# Fitting an antibody to a general stress protein

Let's begin with the surface our antibody covers. The target is a general stress protein with an FMN-binding split barrel domain, and the site spans short helices, neighbouring strands and a loop bearing tryptophan and leucine, with charged side chains close by.

Here is the target: MHLKEKIATIIQGQRTGVLSTVRNDKPHSAFMMFFHEDFVLYVATDRNSKKITDIKKNSNVHVLLGREGKKLDEDYIEVEGIASIEEDQTLKNKFWTNSLKRWLLGAEDPNYVLIKINPDTIYYIDSAGTTEPEFLRL

And here is the starting Fv: VH: EVKLVESEGGLVQPGSSMKFSCTASGFTFSNYMMAWVRQVPGKGLEWVANISATAGLTDYLDSLKSRFIISRDNAKNILYLQMSSLKSEDTATYYCARKAFPEDPEYWGQGTTLTVSS VL: DIVMTQSQKFMSTSVGDRVSVTCKASQNIDDNLAWYQQKPGQSPKALIYSASLRESGVPDRFTGSGSGTDFTLTINNVQSEDLAYFCQQSDTTPFTFGGGTKLEIK

Backbone model:
């Protein structure tokens, strides 16, 4: 499979992964539900979350995605990118799922926002772990 | 420290009205969706209502929607439950709950007991 | 309404045992399932969300599994304070709870 296809396979659908932000010059990581359009990633969250505050001060983020089954033998990607806050209601409706009802009352909740992650570089890490990571520069 | 303290419960007659309050401290109240959940003796837990952080959206258990009103005062950090036309089946311990927030877990108050009896 | 069924209302067990508490939804709820623990004289405490994710501070002896309609909370090394467990679906209002499973420690 070509690199883009391997990356797209990992990104497919809505997936839990790790979003890392810079907070007071230190990394802070959280598990988040990721959505996508092509290679652009989105995270649904609350506008007052700590991650939103982090991104407003430093837009550099890192994403770890692909090990949802908790097996160490699964392939995964690392994404280096620039985050921004996306409030477009059409996109918010598109990415709304009932899993968000733990935090937000509905897609029209005024606190519902998306973190948009534009990738700079995507690294593909093979579960074999013996080769240099392949990467896609965007 | 997160605290949620429900107002004192009581014994009331069928048909009465009652208002519970829940005073929040130790967190930014206006950031969180809040809920009421009740524990009915012998029947267990029953979700009553949710209210969005800004109070613009509410959801209710359908059977309670005509009689129960959830509201909040974000300036005072208080969640409310107004209950009217009370029935014996409304007898329960009522819990105030702060719903989960990214990076923060769900938190429940200690509960307050309402008894509706002739 | 989505009915959440915990078929075992009571389970006898001993300190140190491994037990499985089950919960069945009347329709598909994906992974929108939470588990709660309630100790005597205390309010419920959230243990698991999204079927398998532990809340912060919850010991790894609690493991959630399942998706769709069939869900399991596995409790390893049962403690004397482990008393009652409830599931709740958060897929569709009303957000219904299971009837609960009470551990009787022998």
């Amino acid at each position: 499979m070509h690199l883009k296809e391997k990356i797209a396979t990992i990104i497919q659908g809505q997936r839990t992964g790790v979003l890392s932000t810079v907070r007071n010059d230190k990394p802070h990581s959280a598990f988040m539900m990721f959505f996508h359009e092509d290679f652009v990633l989105y995270v649904a969250t609350d506008r007052n979350s700590k991650k939103i505050t982090d991104i407003k001060k430093n837009s550099n983020v890192h994403v770890l995605l692909g090990r949802e089954g908790k097996k160490l033998d699964e392939d995964y990607i690392e994404v280096e990118g620039i985050a921004s806050i996306e409030e477009d209601q059409t996109l918010k409706n598109k990415f709304w799922t009932n899993s968000l009802k733990r935090w937000l009352l509905g897609a029209e909740d005024p606190n519902y926002v998306l973190i948009k992650i534009n990738p700079d570089t995507i690294y593909y890490i093979d579960s074999a772990g013996t080769t240099e990571p392949e990467f896609l520069r965007l | 420290e997160v605290k949620l303290v429900e107002s004192e419960g009581g014994l009331v007659q069928p048909g009465s009205s009652m208002k519970f309050s829940c005073t929040a401290s130790g967190f930014t109240f206006s950031n969180y969706m809040m809920a009421w959940v009740r524990q009915v003796p012998g029947k267990g837990l029953e979700w009553v209502a949710n209210i969005s952080a800004t109070a613009g959206l509410t959801d209710y258990l359908d059977s309670l929607k005509s009689r129960f009103i959830i509201s909040r005062d974000n300036a005072k950090n208080i969640l409310y439950l107004q209950m009217s036309s009370l029935k014996s089946e409304d007898t329960a311990t009522y819990y105030c709950a702060r719903k989960a927030f990214p990076e923060d877990p769900e938190y429940w108050g200690q509960g307050t007991t309402l008894t509706v009896s002739s | 309404d989505i009915v959440m069924t915990q078929s075992q209302k009571f389970m006898s067990t001993s300190v140190g045992d491994r037990v499985s508490v089950t919960c069945k939804a009347s329709q598909n709820i994906d992974d929108n399932l939470a588990w709660y623990q309630q100790k005597p004289g205390q309010s419920p405490k959230a243990l698991i969300y999204s079927a398998s994710l532990r809340e912060s501070g919850v010991p790894d002896r609690f493991t959630g599994s399942g998706s769709g309609t069939d869900f399991t909370l596995t409790i390893n090394n049962v403690q004397s304070e482990d008393l009652a467990y409830f599931c709740q679906q958060s897929d569709t209002t009303p957000f219904t709870f299971g009837g609960g499973t009470k551990l009787e420690i022998k």

Numbering is sequential along each chain. Binder residues are marked heavy or light; the others belong to the target. Every structure and binding outcome here is computed, not measured. Each candidate challenges the best design so far, the incumbent.

## Candidate 1

We start with heavy S52G/D59F/E103Q. The serine rests against target L105, the aspartate grazes it, and the glutamate forms salt bridges with R23 and K51. For predicted binding, the combination is very harmful. No reliable pose emerges. Neutralizing the glutamate is a plausible cause, but we cannot separate the substitutions.

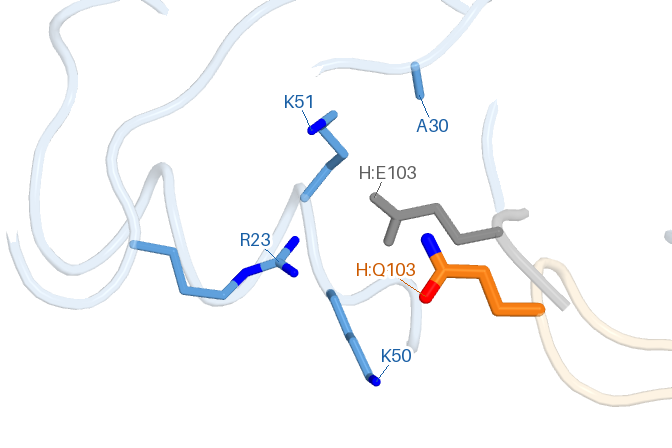
Heavy E103Q with R23, A30, K50 and K51, showing the old side chain in gray, the new in orange and target residues in blue. Dashes in these pictures mark polar contacts in a single prediction; the description keeps to bonds found in a majority of the models.

## Candidate 2

Next comes heavy D59P/D104F with light D91E. Heavy D59 brushes L105, heavy D104 has no stable partner, and light D91 lies against N98, hydrogen-bonding through both backbone and side chain. The mutant should bind far less avidly than the incumbent. Its placement is uncertain, though proline might distort the loop and glutamate might overreach N98.

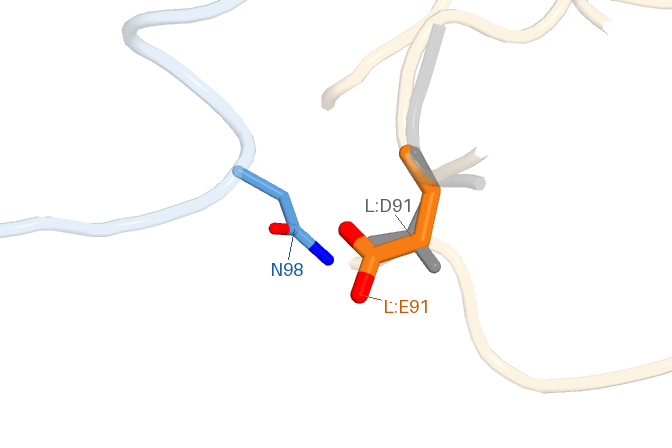
Light D91E beside target N98, overlaid on the incumbent's pose.

## Candidate 3

Now take heavy F101R with light N32L/D91H. The phenylalanine contacts D46, N48 and S49. Both light residues touch N98, and light N32 also hydrogen-bonds to the backbone of S99. According to the structural model, binding decreases sharply. There is no dependable complex to inspect, but leucine's side chain cannot supply asparagine's hydrogen bond, which may contribute.

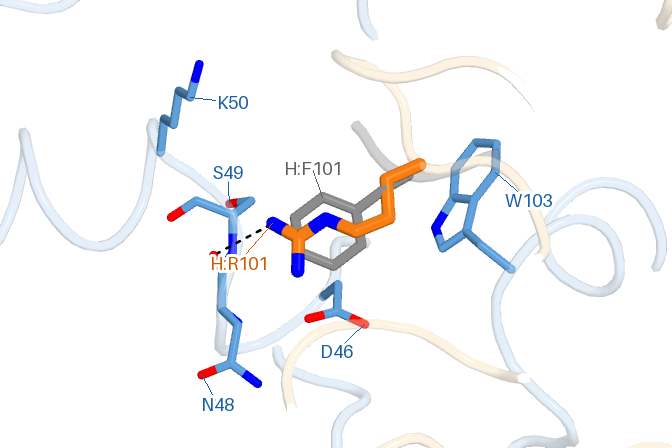
Heavy F101R with target D46, N48, S49, K50 and W103.

## Candidate 4

Consider heavy N50R/P102I with light D91N. Heavy N50 skims L105, the proline sits against D46, S49 and W103, and light D91 holds N98. This variant is predicted to be strongly affinity-lowering. Without a trustworthy pose, we can only suspect that losing proline's rigidity unsettles CDR-H3.

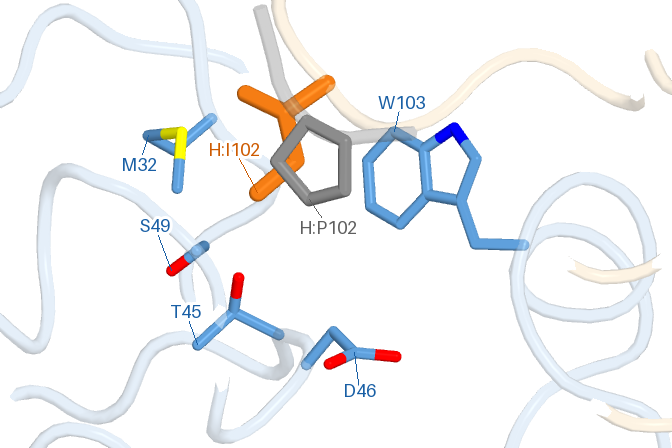
Heavy P102I overlaid on the incumbent's pose, with target M32, T45, D46, S49 and W103.

## Candidate 5

Heavy T54V/K99M comes with light D91H. The threonine grazes P110 and N111, the lysine grazes R102, and the aspartate bonds to N98. Here is the computed call: binding is far down. No convincing pose explains why, although replacing light D91 is becoming a common thread.

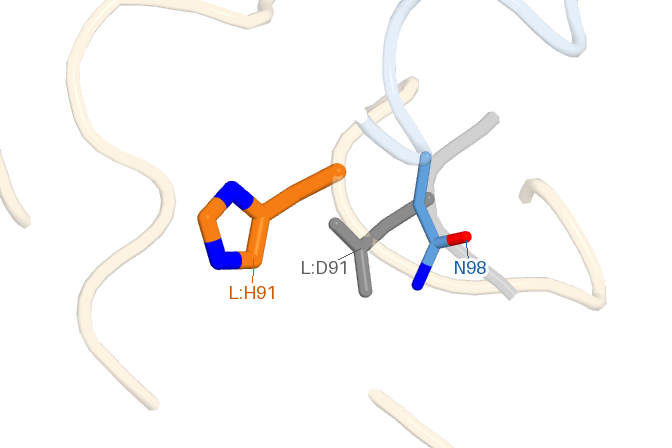
Light D91H beside target N98.

## Candidate 6

What about heavy N31H/K99A with light N32D? Heavy N31 hydrogen-bonds to N48, heavy K99 just reaches R102, and light N32 meets N98 and S99. This binder should bind much less avidly than the incumbent, which remains our starting design. Its position is unresolved; perhaps aspartate, unable to donate a side-chain hydrogen bond, suits the S99 backbone poorly.

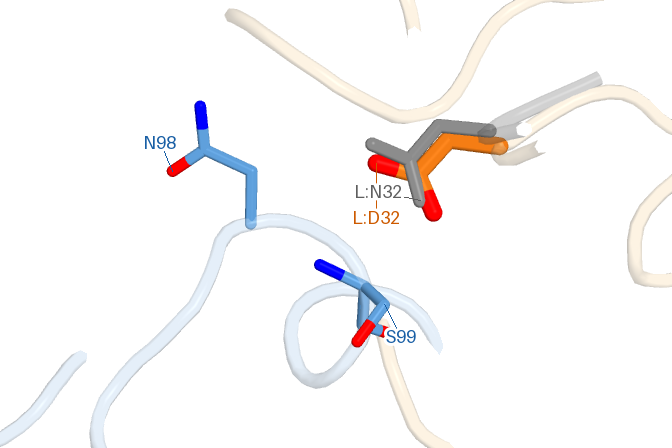
Light N32D with target N98 and S99, overlaid on the incumbent's pose.

## Candidate 7

We turn to heavy T28I/T54N/A100S. Heavy T28 makes no lasting contact, heavy T54 skims P110 and N111, and heavy A100 skims R102 and W103. For predicted binding, the set is beneficial, and we carry it forward.

The new serine's backbone hydrogen-bonds to W103, the asparagine settles against P110, and the isoleucine stays unengaged. Heavy F101 shifts from N48 and S49 toward A44 and T45, while heavy N31 loses its bond to N48. A reseated CDR-H3 may explain the gain, but this candidate alone cannot assign credit.

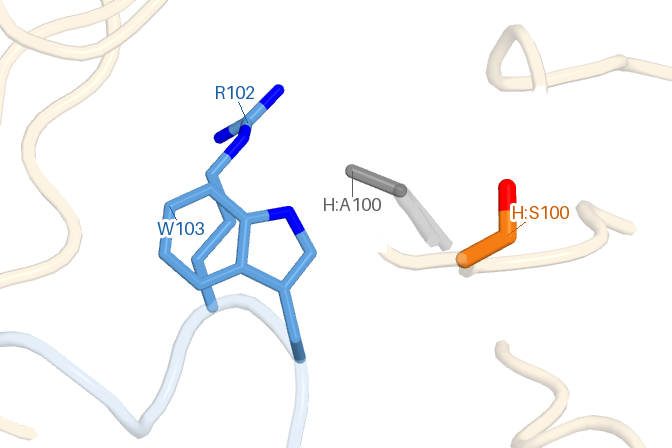
Heavy A100S with target R102 and W103.

## Candidate 8

Heavy S100A reverts just the serine whose backbone bonds to W103. The mutant should bind less avidly than the incumbent. Alanine leans on R102, the W103 bond disappears, and heavy F101 returns to N48 and S49. So serine itself matters, probably by favoring a loop shape that presents the backbone to the target.

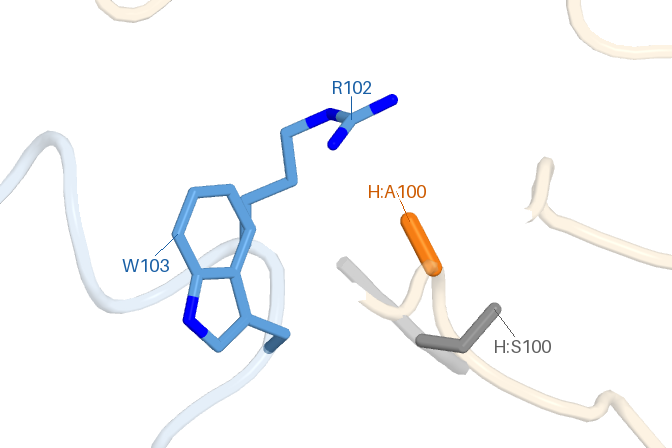
Heavy S100A with target R102 and W103.

## Candidate 9

Next is heavy N31H/N54T/P105S. Heavy N31 touches N48 and bonds through its backbone to N111, heavy N54 rests on P110, and heavy P105 has no regular partner. According to the structural model, binding increases, making this the incumbent.

Histidine keeps the N48 contact without the N111 bond, threonine only brushes P110 and N111, and serine stays unengaged. That explains little. The benefit may be indirect, since heavy F101 gains contact with L100, heavy E103 with A30, and light D91 gains a hydrogen bond to N98.

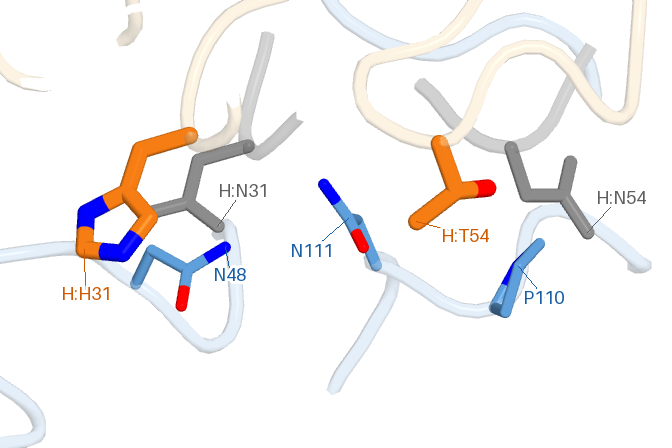
Heavy N31H/N54T with target N48, P110 and N111.

## Candidate 10

Now heavy N50Y/I51N joins light D91E. Heavy N50 lies against L105, heavy I51 grazes it, and light D91 grips N98. The prediction labels this variant strongly affinity-lowering.

The heavy replacements meet L105 much as before, but glutamate loses the N98 hydrogen bonds, and heavy E103 loses its K51 salt bridge. With charge preserved at light 91, the extra length may be the trouble, though the heavy substitutions could share the blame.

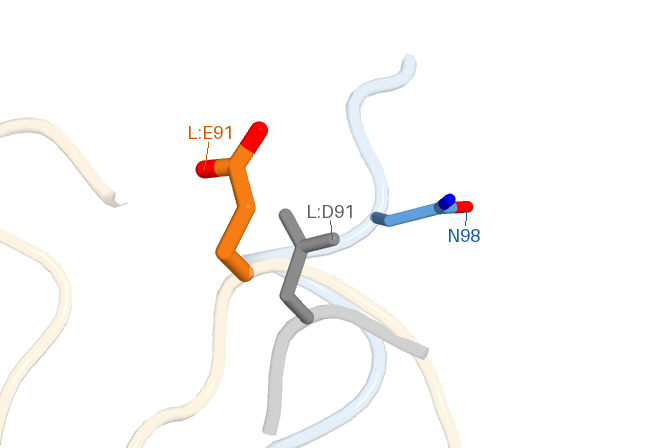
Light D91E beside target N98.

## Candidate 11

Light S50W replaces a CDR-L2 serine that scarcely reaches W103. Here is the computed call: binding is up, and the substitution joins the incumbent.

Tryptophan spreads across T16, M32, M33, S99 and W103, and hydrogen-bonds to the S99 backbone. Its broad ring likely fills space that serine leaves open, meeting methionine and aromatic surfaces while still offering a hydrogen-bond donor.

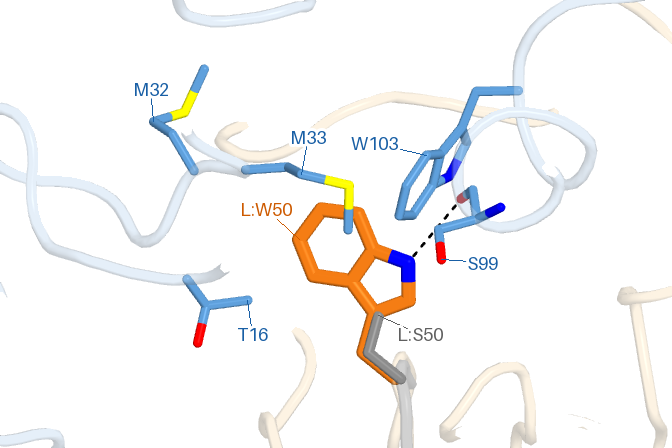
Light S50W with target T16, M32, M33, S99 and W103.

## Candidate 12

Take heavy S100I with light A34V/L53E. The serine bonds to W103, the alanine brushes R102, and the leucine rests on F31. This binder should bind far less avidly than the incumbent.

Isoleucine touches R102 and W103 without the hydrogen bond, valine still only brushes R102, and glutamate leaves F31 to graze T16. Losing both the backbone bond and a hydrophobic contact plausibly accounts for the drop.

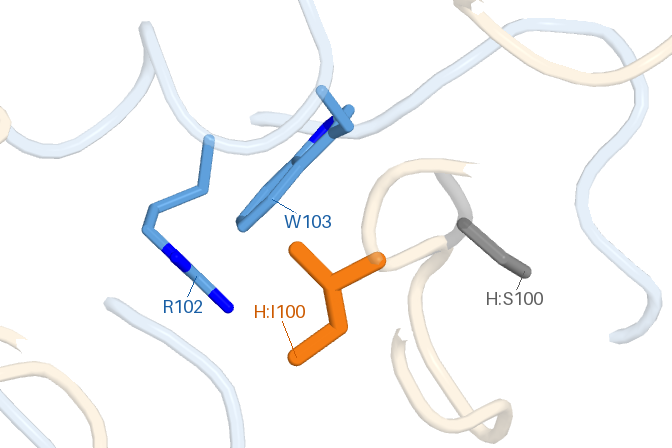
Heavy S100I with target R102 and W103.

## Candidate 13

Heavy F101G removes a ring that lies among T45, D46, L100, W103 and L104. For modelled binding, this is harmful. Glycine's backbone bonds to W103, while heavy S100 loses its own bond there. That exchange apparently cannot make up for the missing aromatic packing, and glycine may also loosen the loop.

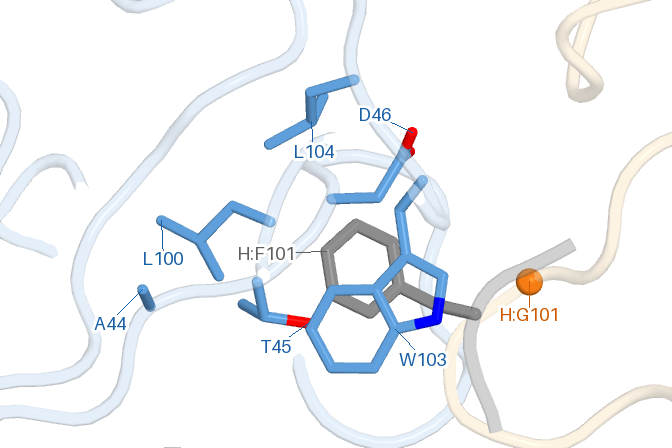
Heavy F101G with target A44, T45, D46, L100, W103 and L104.

## Candidate 14

Heavy K99D comes with light D31W/D91N. The lysine sits near the similarly charged R102, light D31 forms a salt bridge with R15, and light D91 bonds to N98 and K101. The mutant should bind less avidly than the incumbent.

The new aspartate hardly reaches R102. Tryptophan covers R15, M33 and S99 but gives up the salt bridge, and asparagine retains only the backbone bond to N98. Heavy S100 also loses its W103 bond. These losses probably outweigh any relief from charge repulsion.

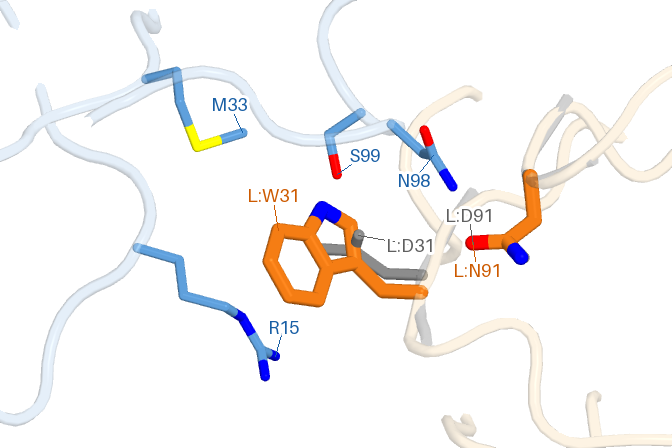
Light D31W/D91N with target R15, M33, N98 and S99.

## Candidate 15

Here heavy S100I stands alone, replacing the serine bonded to W103. According to the structural model, binding decreases. Isoleucine presses against R102 and W103, but the bond is gone, and heavy F101 slides from T45, W103 and L104 toward N48 and S49. Alanine acts similarly, suggesting that this loop arrangement depends on a small polar side chain.

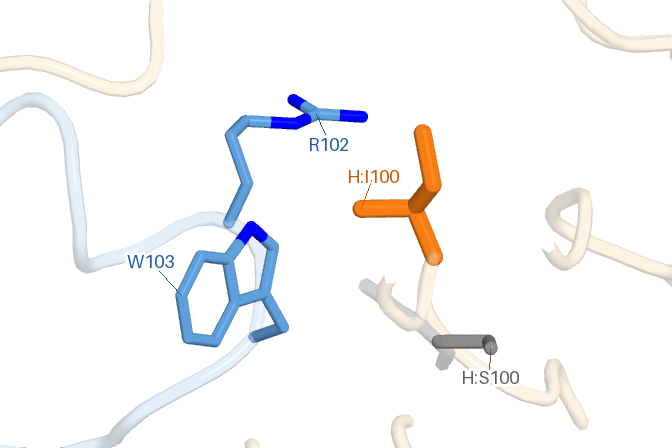
Heavy S100I with target R102 and W103.

## What this target wants

The best design is candidate 11, carrying heavy T28I/N31H/A100S/P105S and light S50W. It is predicted to bind far better than the start, with a confidently modelled interface.

Here is its sequence: VH: EVKLVESEGGLVQPGSSMKFSCTASGFIFSHYMMAWVRQVPGKGLEWVANISATAGLTDYLDSLKSRFIISRDNAKNILYLQMSSLKSEDTATYYCARKSFPEDSEYWGQGTTLTVSS VL: DIVMTQSQKFMSTSVGDRVSVTCKASQNIDDNLAWYQQKPGQSPKALIYWASLRESGVPDRFTGSGSGTDFTLTINNVQSEDLAYFCQQSDTTPFTFGGGTKLEIK

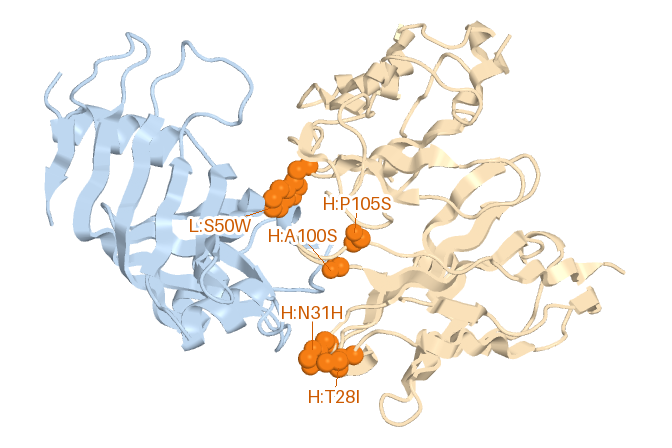
The final complex, with the target pale blue, the binder pale orange and side chains that differ from the start as orange spheres.

The predictions favor aromatic rings around target W103, tryptophan at light 50 and phenylalanine at heavy 101, together with serine at heavy 100, whose backbone bonds to W103. Single substitutions support each of these choices. Hydrophobic heavy M33 and heavy L57 cover L105, though neither is varied.

Around that core, the predictions favor acidic partners for basic residues: heavy E103 for R23 and K51, heavy D104 for K50, heavy E106 for R102, and light D31 for R15. They also favor short hydrogen-bonding side chains, light D91 and light N32, against N98 and S99. This evidence is softer, resting on contacts and combined substitutions.

They argue against alanine or isoleucine at heavy 100 and against stripping the ring from heavy 101. Be wary, too, of replacing light D91: every candidate that does so is predicted to bind worse, although none changes it alone.